Replacements in a minibinder directed at McbR

The target was the HTH-type transcriptional regulator McbR from Peptoniphilaceae. The site was a largely helical surface on which leucine and phenylalanine side chains lay among charged and polar ones.

Target sequence: MEFLSLKDHVYNFIAEQIRLGKLNSNEKVNEQDICQQLNISRTPVREALIQLAADGFLDSAPRRGFRVKPLTKKEGEDIYRILAPLDALAAELSMNRLSEEDLKTMDDLVELMNFHIDRFQFDEYFVLQERFHDTYIAKTDNETLIHTIDRLQRRFIRQGHGLGENTELQKLLHDTNEQHAHITELFREKKTEELKDFLENTHWTYHYTEVGRTATDD

Starting binder sequence: MPRSATGWTLEQLLDVIRIALRFQAPELSEEEKQELFDAFEAALVEVEDDPEELERAAQRARAVARSYDR

The predicted pose of the binder on its target:
């Protein structure tokens, strides 16, 4: 486990607040509240805010401070057009590196995601689906690819899922999670070319639809 | 067979709780995970005939497992 700086801890805290919907799109980040909640000085908080803005999570403007940057429909689409072929490459590179334990992990994650989808706990779903894909991405032995995918995927923590019971999103996520089960079977059967095609041309399309239902078009 | 308010059987709920302990409490020993699981199972069984209480008990067990995910 790596040692984390105070800046890194603040960065992770703020990213988690965004993921959980406690900081919403276009919401101004209250630096004093963060300082109080974490019992730390303003310097590491400001350093983390600057890094979050550089990473695309926040907008920074003079006299306006830091605000959660909205994830637009176009931004999501542009990112997924890059992620789809990268994800397919990751599946190819990892195809012969997954153990039976890795495949069971993927099966188990699908089941846990179903539990959360049924309960409209979409924040938990999106964390778990990231971990699902990470199971094979982490096995690529390509740190540049792993880092690139991670950086692009983290921009989606800005998706607002809203409060309440969004049954249309729930149905879409059940369909997407069935695709996770299909991906797992394609890995199990070692169908490399079929899996690459599915990831690039089908699975990414469902992720785009999820963004369209949660992204703001302001 | 009794079901929670979302239609999940006791067995399905216990499976999910075991999975959650595996993924979100990796620092716990297998013995510690089993002790937690046994406690969660007892809690769910106690209310298994009440769909709303079974659902709430399963969610509490899941939340406890998640609390180790740091």
């Amino acid at each position: 486990m790596e040692f984390l700086s105070l800046k890194d801890h603040v960065y992770n805290f703020i990213a988690e607040q965004i993921r959980l919907g406690k900081l919403n799109s276009n919401e101004k980040v209250n630096e004093q509240d963060i300082c109080q909640q974490l019992n730390i000085s303003r310097t590491p908080v400001r350093e983390a805010l600057i890094q979050l803005a550089a990473d695309g999570f926040l907008d920074s403007a003079p006299r306006r401070g830091f605000r959660v940057k909205p994830l637009t429909k176009k931004e999501g689409e542009d990112i997924y057009r890059i992620l789809a072929p990268l994800d397919a490459l990751a599946a190819e590179l990892s195809m012969n590196r997954l153990s039976e334990e890795d495949l069971k992990t993927m099966d188990d994650l699908v089941e846990l995601m179903n539990f959360h989808i049924d309960r409209f706990q979409f924040d938990e779903y999106f964390v778990l689906q990231e971990r699902f894909h990470d199971t094979y991405i982490a096995k690529t032995d390509n740190e540049t690819l792993i880092h690139t995918i991670d950086r692009l995927q983290r921009r989606f923590i800005r998706q607002g899922h809203g409060l309440g019971e969004n049954t249309e999103l729930q149905k879409l996520l059940h369909d997407t999670n069935e695709q996770h089960a299909h991906i797992t079977e394609l890995f199990r059967e070692k169908k490399t070319e079929e899996l690459k095609d599915f990831l690039e041309n089908t699975h990414w399309t469902y992720h785009y639809t999820e963004v369209g239902r949660t992204a703001t078009d302001d | 067979m009794p079901r929670s308010a979302t239609g999940w059987t006791l067995e399905q709920l216990l499976d999910v709780i075991r999975i959650a302990l595996r993924f979100q409490a990796p620092e716990l020993s297998e013995e510690e995970k089993q002790e937690l699981f046994d406690a969660f199972e007892a809690a769910l069984v106690e209310v298994e005939d009440d769909p709303e209480e079974l659902e709430r008990a399963a969610q509490r067990a899941r939340a406890v497992a998640r609390s180790y995910d740091r």

All structures and binding outcomes described here were predicted by computation, and none came from an experiment. In the starting model, the 70-residue binder used its N-terminal loop and helices 1 and 3 to contact target residues between E101 and R131. Each trial made a single replacement in the parent, meaning the best design up to that point, and was compared with it.

Trial 1. The S4→A variant was predicted to bind the target more strongly than the parent. In the binder's N-terminal loop, serine had only grazed target R119, and alanine made no lasting contact with the target, so the contacts did not explain the gain. The replacement was carried forward.

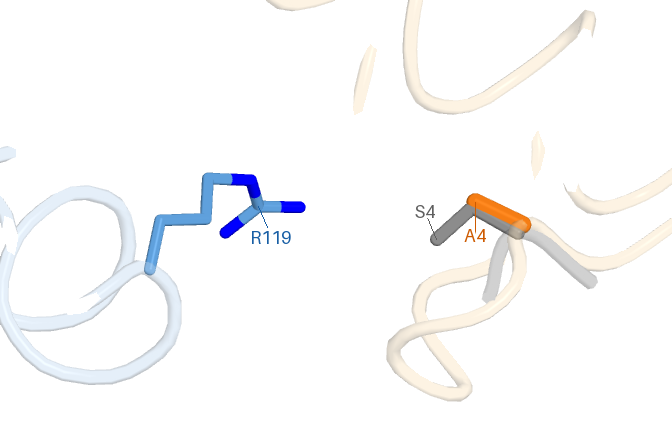
The S4→A replacement, with the old side chain in gray, the new one in orange and target R119 in blue. Throughout, dashed lines are the polar contacts of just the one model drawn; the text follows the consensus of the predictions, so the two can differ.

Trial 2. With D15→R, the binder was predicted to hold the target more firmly. The aspartate on binder helix 1 had placed a negative charge near target E111, whereas arginine lay against that glutamate and formed a salt bridge with it. Turning a repulsion into an attraction probably accounted for the improvement, and this variant became the parent.

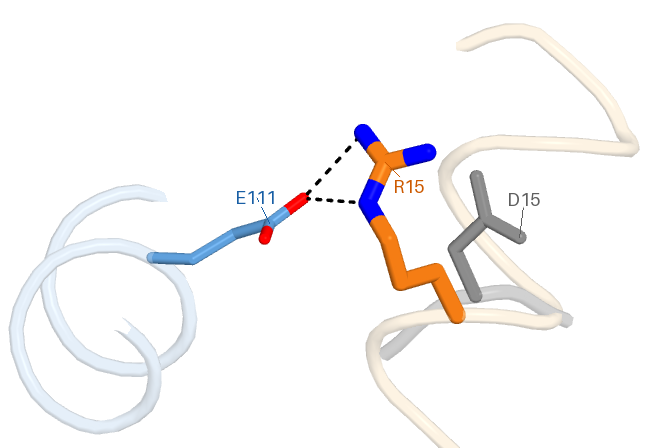
The D15→R replacement, shown with target E111.

Trial 3. R22→D made no appreciable difference to predicted binding. The arginine on binder helix 1 had formed a salt bridge with target D108 but also sat near the like charge of target K104. Aspartate kept no stable contact. The loss of an attraction may have been offset by relief of a repulsion, or the position may simply have contributed little. The parent retained R22.

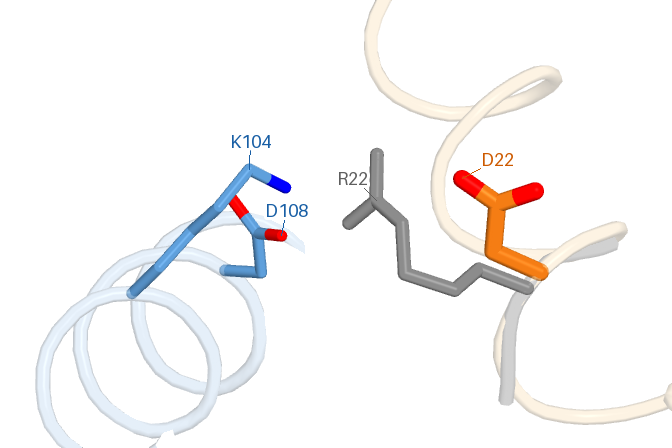
The R22→D replacement, shown with target K104 and D108.

Trial 4. For the F23→H variant, computed binding was stronger than that of the parent. Phenylalanine on binder helix 1 had rested against target T105, D108 and L109. Histidine gave up L109, stayed against T105 and D108, and added a hydrogen bond to D108. A ring able to donate a hydrogen bond plausibly suited the neighboring carboxylate better than a purely nonpolar one. H23 was kept.

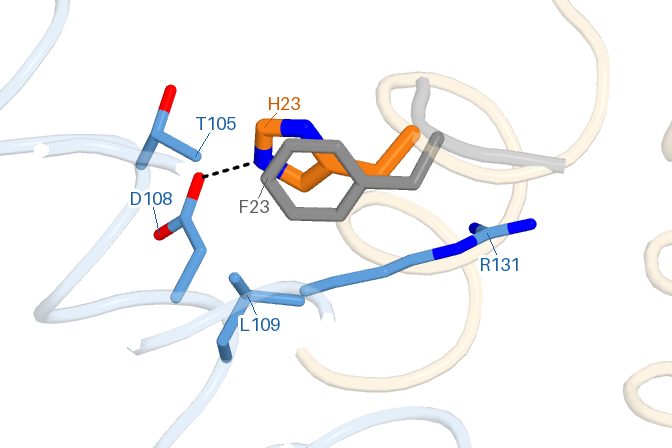
The F23→H replacement among target T105, D108, L109 and R131.

Trial 5. With A4→S, the modelled binder held the target about as firmly as the parent did. The restored serine again brushed target R119, and binder W8 gained contact with the same residue. Because reversing the first replacement had no evident cost in this background, any preference for alanine appeared to depend on context. A4 remained in place.

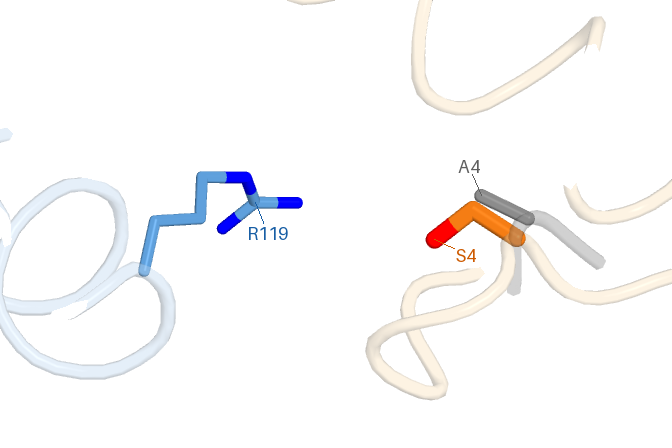
The A4→S replacement, shown with target R119.

Trial 6. E55→I made predicted binding far worse. The glutamate on binder helix 3 had formed a salt bridge with target R119, which isoleucine scarcely reached. Other binder residues were also affected: T6 lost its hydrogen bond to target R119, Q59 lost its hydrogen bond to target Q121, and R62 no longer met target L112. The salt bridge may therefore have helped organize the surrounding interface. The replacement was discarded.

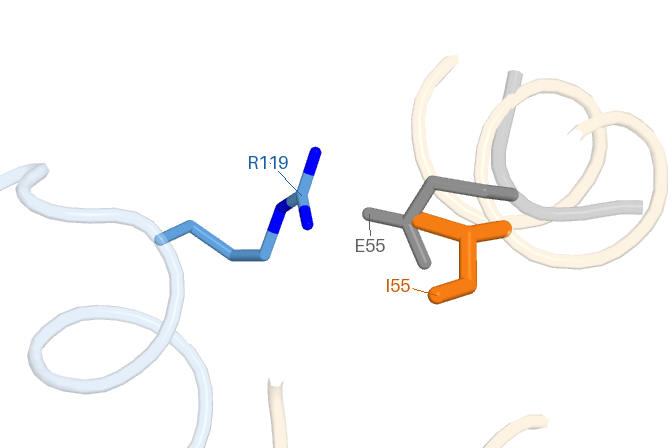
The E55→I replacement, shown with target R119.

Trial 7. The T6→Q variant had much weaker computed binding than the parent. Threonine in the binder loop had both lain against target R119 and hydrogen-bonded to it. Glutamine did neither and made only glancing contact with target D118. A new backbone hydrogen bond between binder H23 and target R131 did not compensate. Although also polar, glutamine was probably too long to place its bonding group where the hydroxyl had been. T6 was retained.

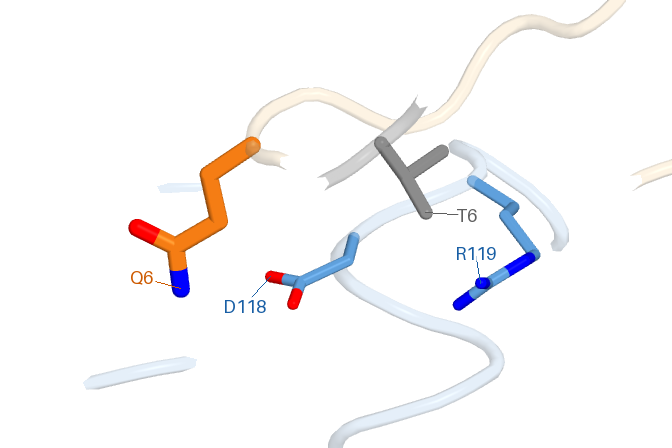
The T6→Q replacement, shown with target D118 and R119.

Trial 8. With R22→K, the binder was expected to hold the target about as firmly as before. Lysine preserved the salt bridge to target D108 without the close approach to target K104, and binder W8 gained contact with target R119. Since arginine, lysine and aspartate all performed similarly, the charge at binder position 22 seemed to matter little. The parent was unchanged.

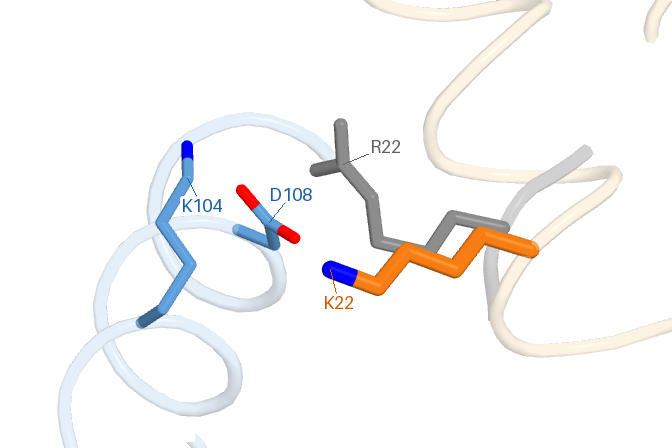
The R22→K replacement, shown with target K104 and D108.

Trial 9. I19→Q greatly worsened predicted binding. Isoleucine on binder helix 1 had nestled against target D108, E111 and L112. The glutamine variant could not be placed on the target with confidence, so its contacts could not be interpreted. One possible reason was that a polar amide poorly matched a surface formed by leucine and the carbon portions of the acidic side chains. I19 was retained.

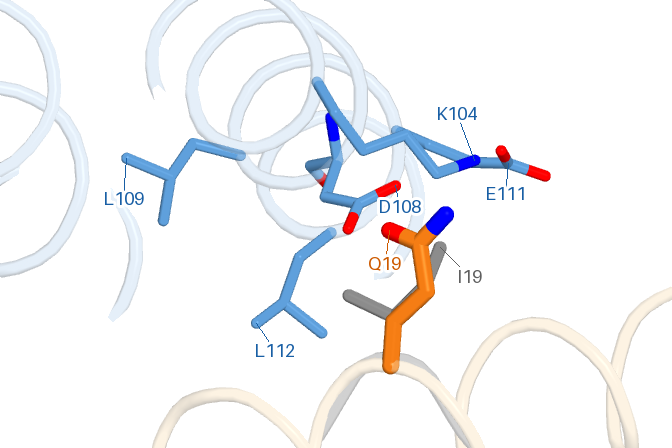
The I19→Q variant laid onto the parent's pose, with target K104, D108, L109, E111 and L112.

Trial 10. For the T6→S variant, computed binding was on par with that of the parent. Serine kept the hydrogen bond to target R119, although it lacked threonine's packing against that residue. Taken with the glutamine result, this suggested that a short hydroxyl-bearing side chain was what mattered at this loop position and that the methyl group was dispensable. The parent kept T6.

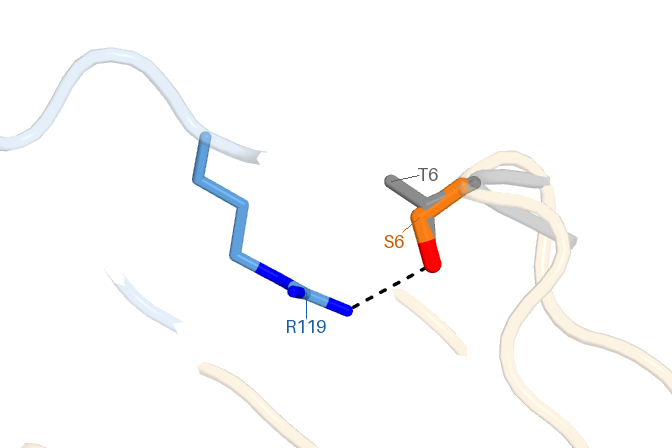
The T6→S replacement, shown with target R119.

Trial 11. With R62→V, the modelled binder held the target more firmly. Arginine on binder helix 3 had contacted target L112, F115 and H116 and hydrogen-bonded to H116, whereas valine touched only F115. Elsewhere, binder V16 gained contact with target L112, binder H23 gained a backbone hydrogen bond with target R131, and the packing of binder W8 shifted from target D118 to R119. The compact nonpolar side chain may have let the rest of the binder settle more favorably, outweighing the contacts it gave up. V62 was carried forward.

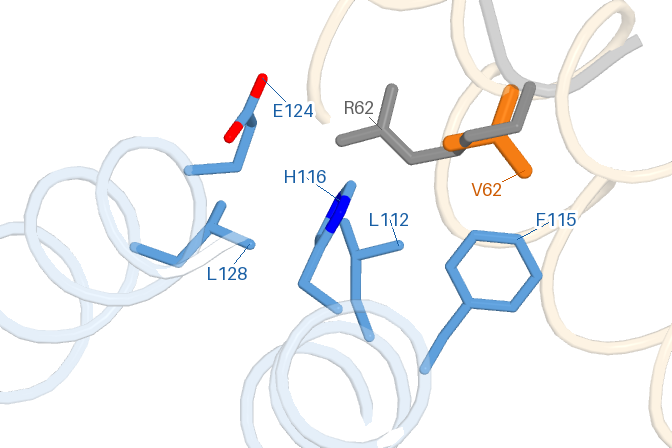
The R62→V replacement among target L112, F115, H116, E124 and L128.

Trial 12. H23→Y left predicted binding essentially unchanged. Tyrosine reproduced histidine's packing against target T105 and D108, its hydrogen bond to D108 and the backbone hydrogen bond with target R131. An added hydrogen bond to T105 brought no evident benefit. Either polar ring thus appeared adequate at this position on helix 1, and H23 stayed.

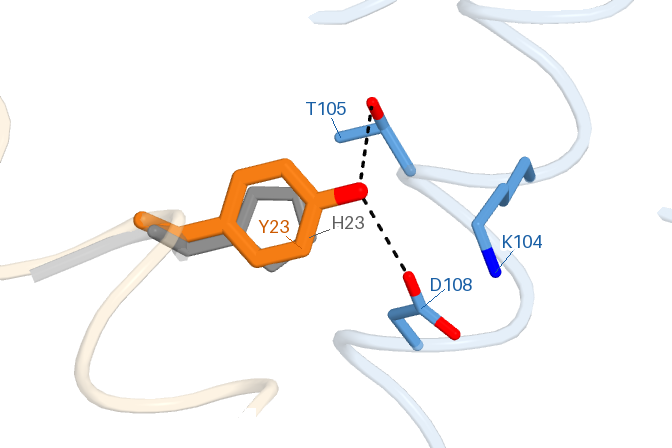
The H23→Y replacement, shown with target K104, T105 and D108.

Trial 13. The W8→Y variant was comparable to the parent in computed binding. Tryptophan in the binder loop had lain against target N114, F115 and R119 and hydrogen-bonded to target D118. Tyrosine kept that bond, contacted F115, D118 and R119, and added a hydrogen bond to the F115 backbone. However, binder L13 lost contact with target F115, as did binder V16 with target L112. These gains and losses may have balanced, and W8 was retained.

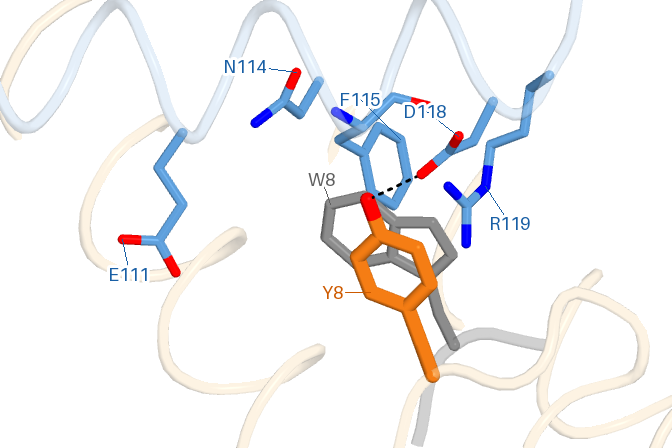
The W8→Y replacement among target E111, N114, F115, D118 and R119.

Trial 14. With E55→K, the binder was predicted to hold the target far less firmly. The salt bridge from helix 3 to target R119 gave way to a close approach of positive charges. Binder T6 lost both its hydrogen bond and its packing with R119, and binder V16 parted from target L112, although binder W8 regained packing with target D118. As both a nonpolar and a basic replacement had fared badly, the negative charge at position 55 was probably the important feature. E55 was kept.

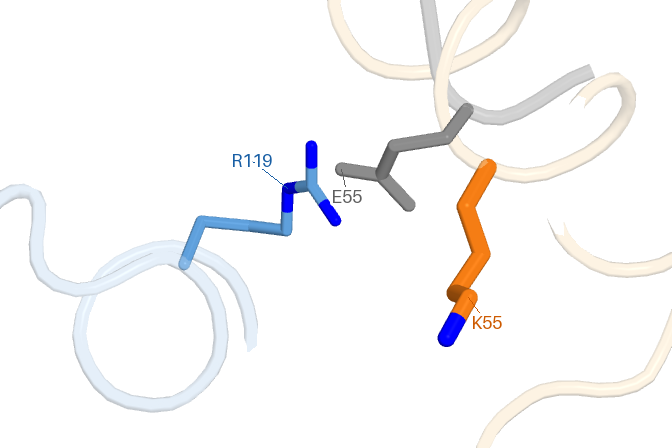
The E55→K replacement, shown with target R119.

Trial 15. I19→W made computed binding much worse. Tryptophan still contacted target D108 and E111 and added a hydrogen bond to D108, but it lacked isoleucine's contact with target L112. Binder R15 also lost its packing and salt bridge with target E111, and binder W8 lost contact with target R119. The bulky ring probably fitted poorly and disturbed its neighbors. Together with the glutamine result, this pointed to a need for a moderately sized aliphatic side chain. The replacement was not kept.

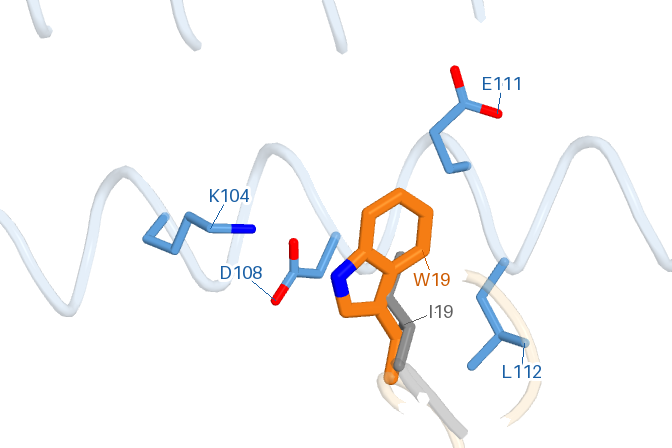
The I19→W replacement among target K104, D108, E111 and L112.

The highest-ranked design was the variant from trial 11, which combined S4→A, D15→R, F23→H and R62→V. It was predicted to bind far better than the starting design, and its interface was modelled with confidence.

Final binder sequence: MPRAATGWTLEQLLRVIRIALRHQAPELSEEEKQELFDAFEAALVEVEDDPEELERAAQRAVAVARSYDR

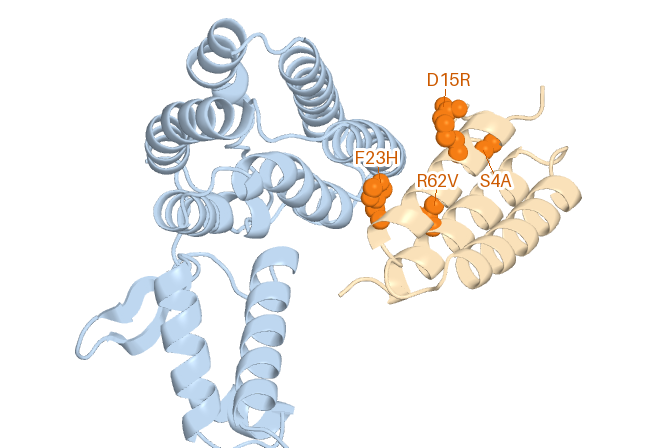
The whole final complex, with the target in pale blue, the binder in pale orange and the side chains that differ from the start as orange spheres.

Overall, the predictions favored a binder that covered target L112 and F115 with nonpolar side chains and matched the charged residues around them. Binder L13, V16, I19 and V62 supplied this cover, along with W8. Isoleucine was strongly preferred to the alternatives tried at position 19, and valine was preferred to arginine at 62. Position 8 accepted tryptophan or tyrosine, both of which lay against target F115 and hydrogen-bonded to target D118.

Around this patch, the models favored an acidic residue at binder position 55 and threonine or serine at 6, both engaging target R119. They also favored arginine at 15, opposite target E111, and histidine or tyrosine at 23, bonding to target D108. Position 22 tolerated either charge, and the advantage of alanine at 4 was inconsistent. Binder Q59 contacted target R119 and Q121, binder R66 met target E124, and binder D69 paired with target R131, but these positions were not varied. The predictions argued against phenylalanine at binder position 23 and aspartate at 15, and most strongly against glutamine at 6, a polar or bulky residue at 19, and loss or reversal of the negative charge at 55.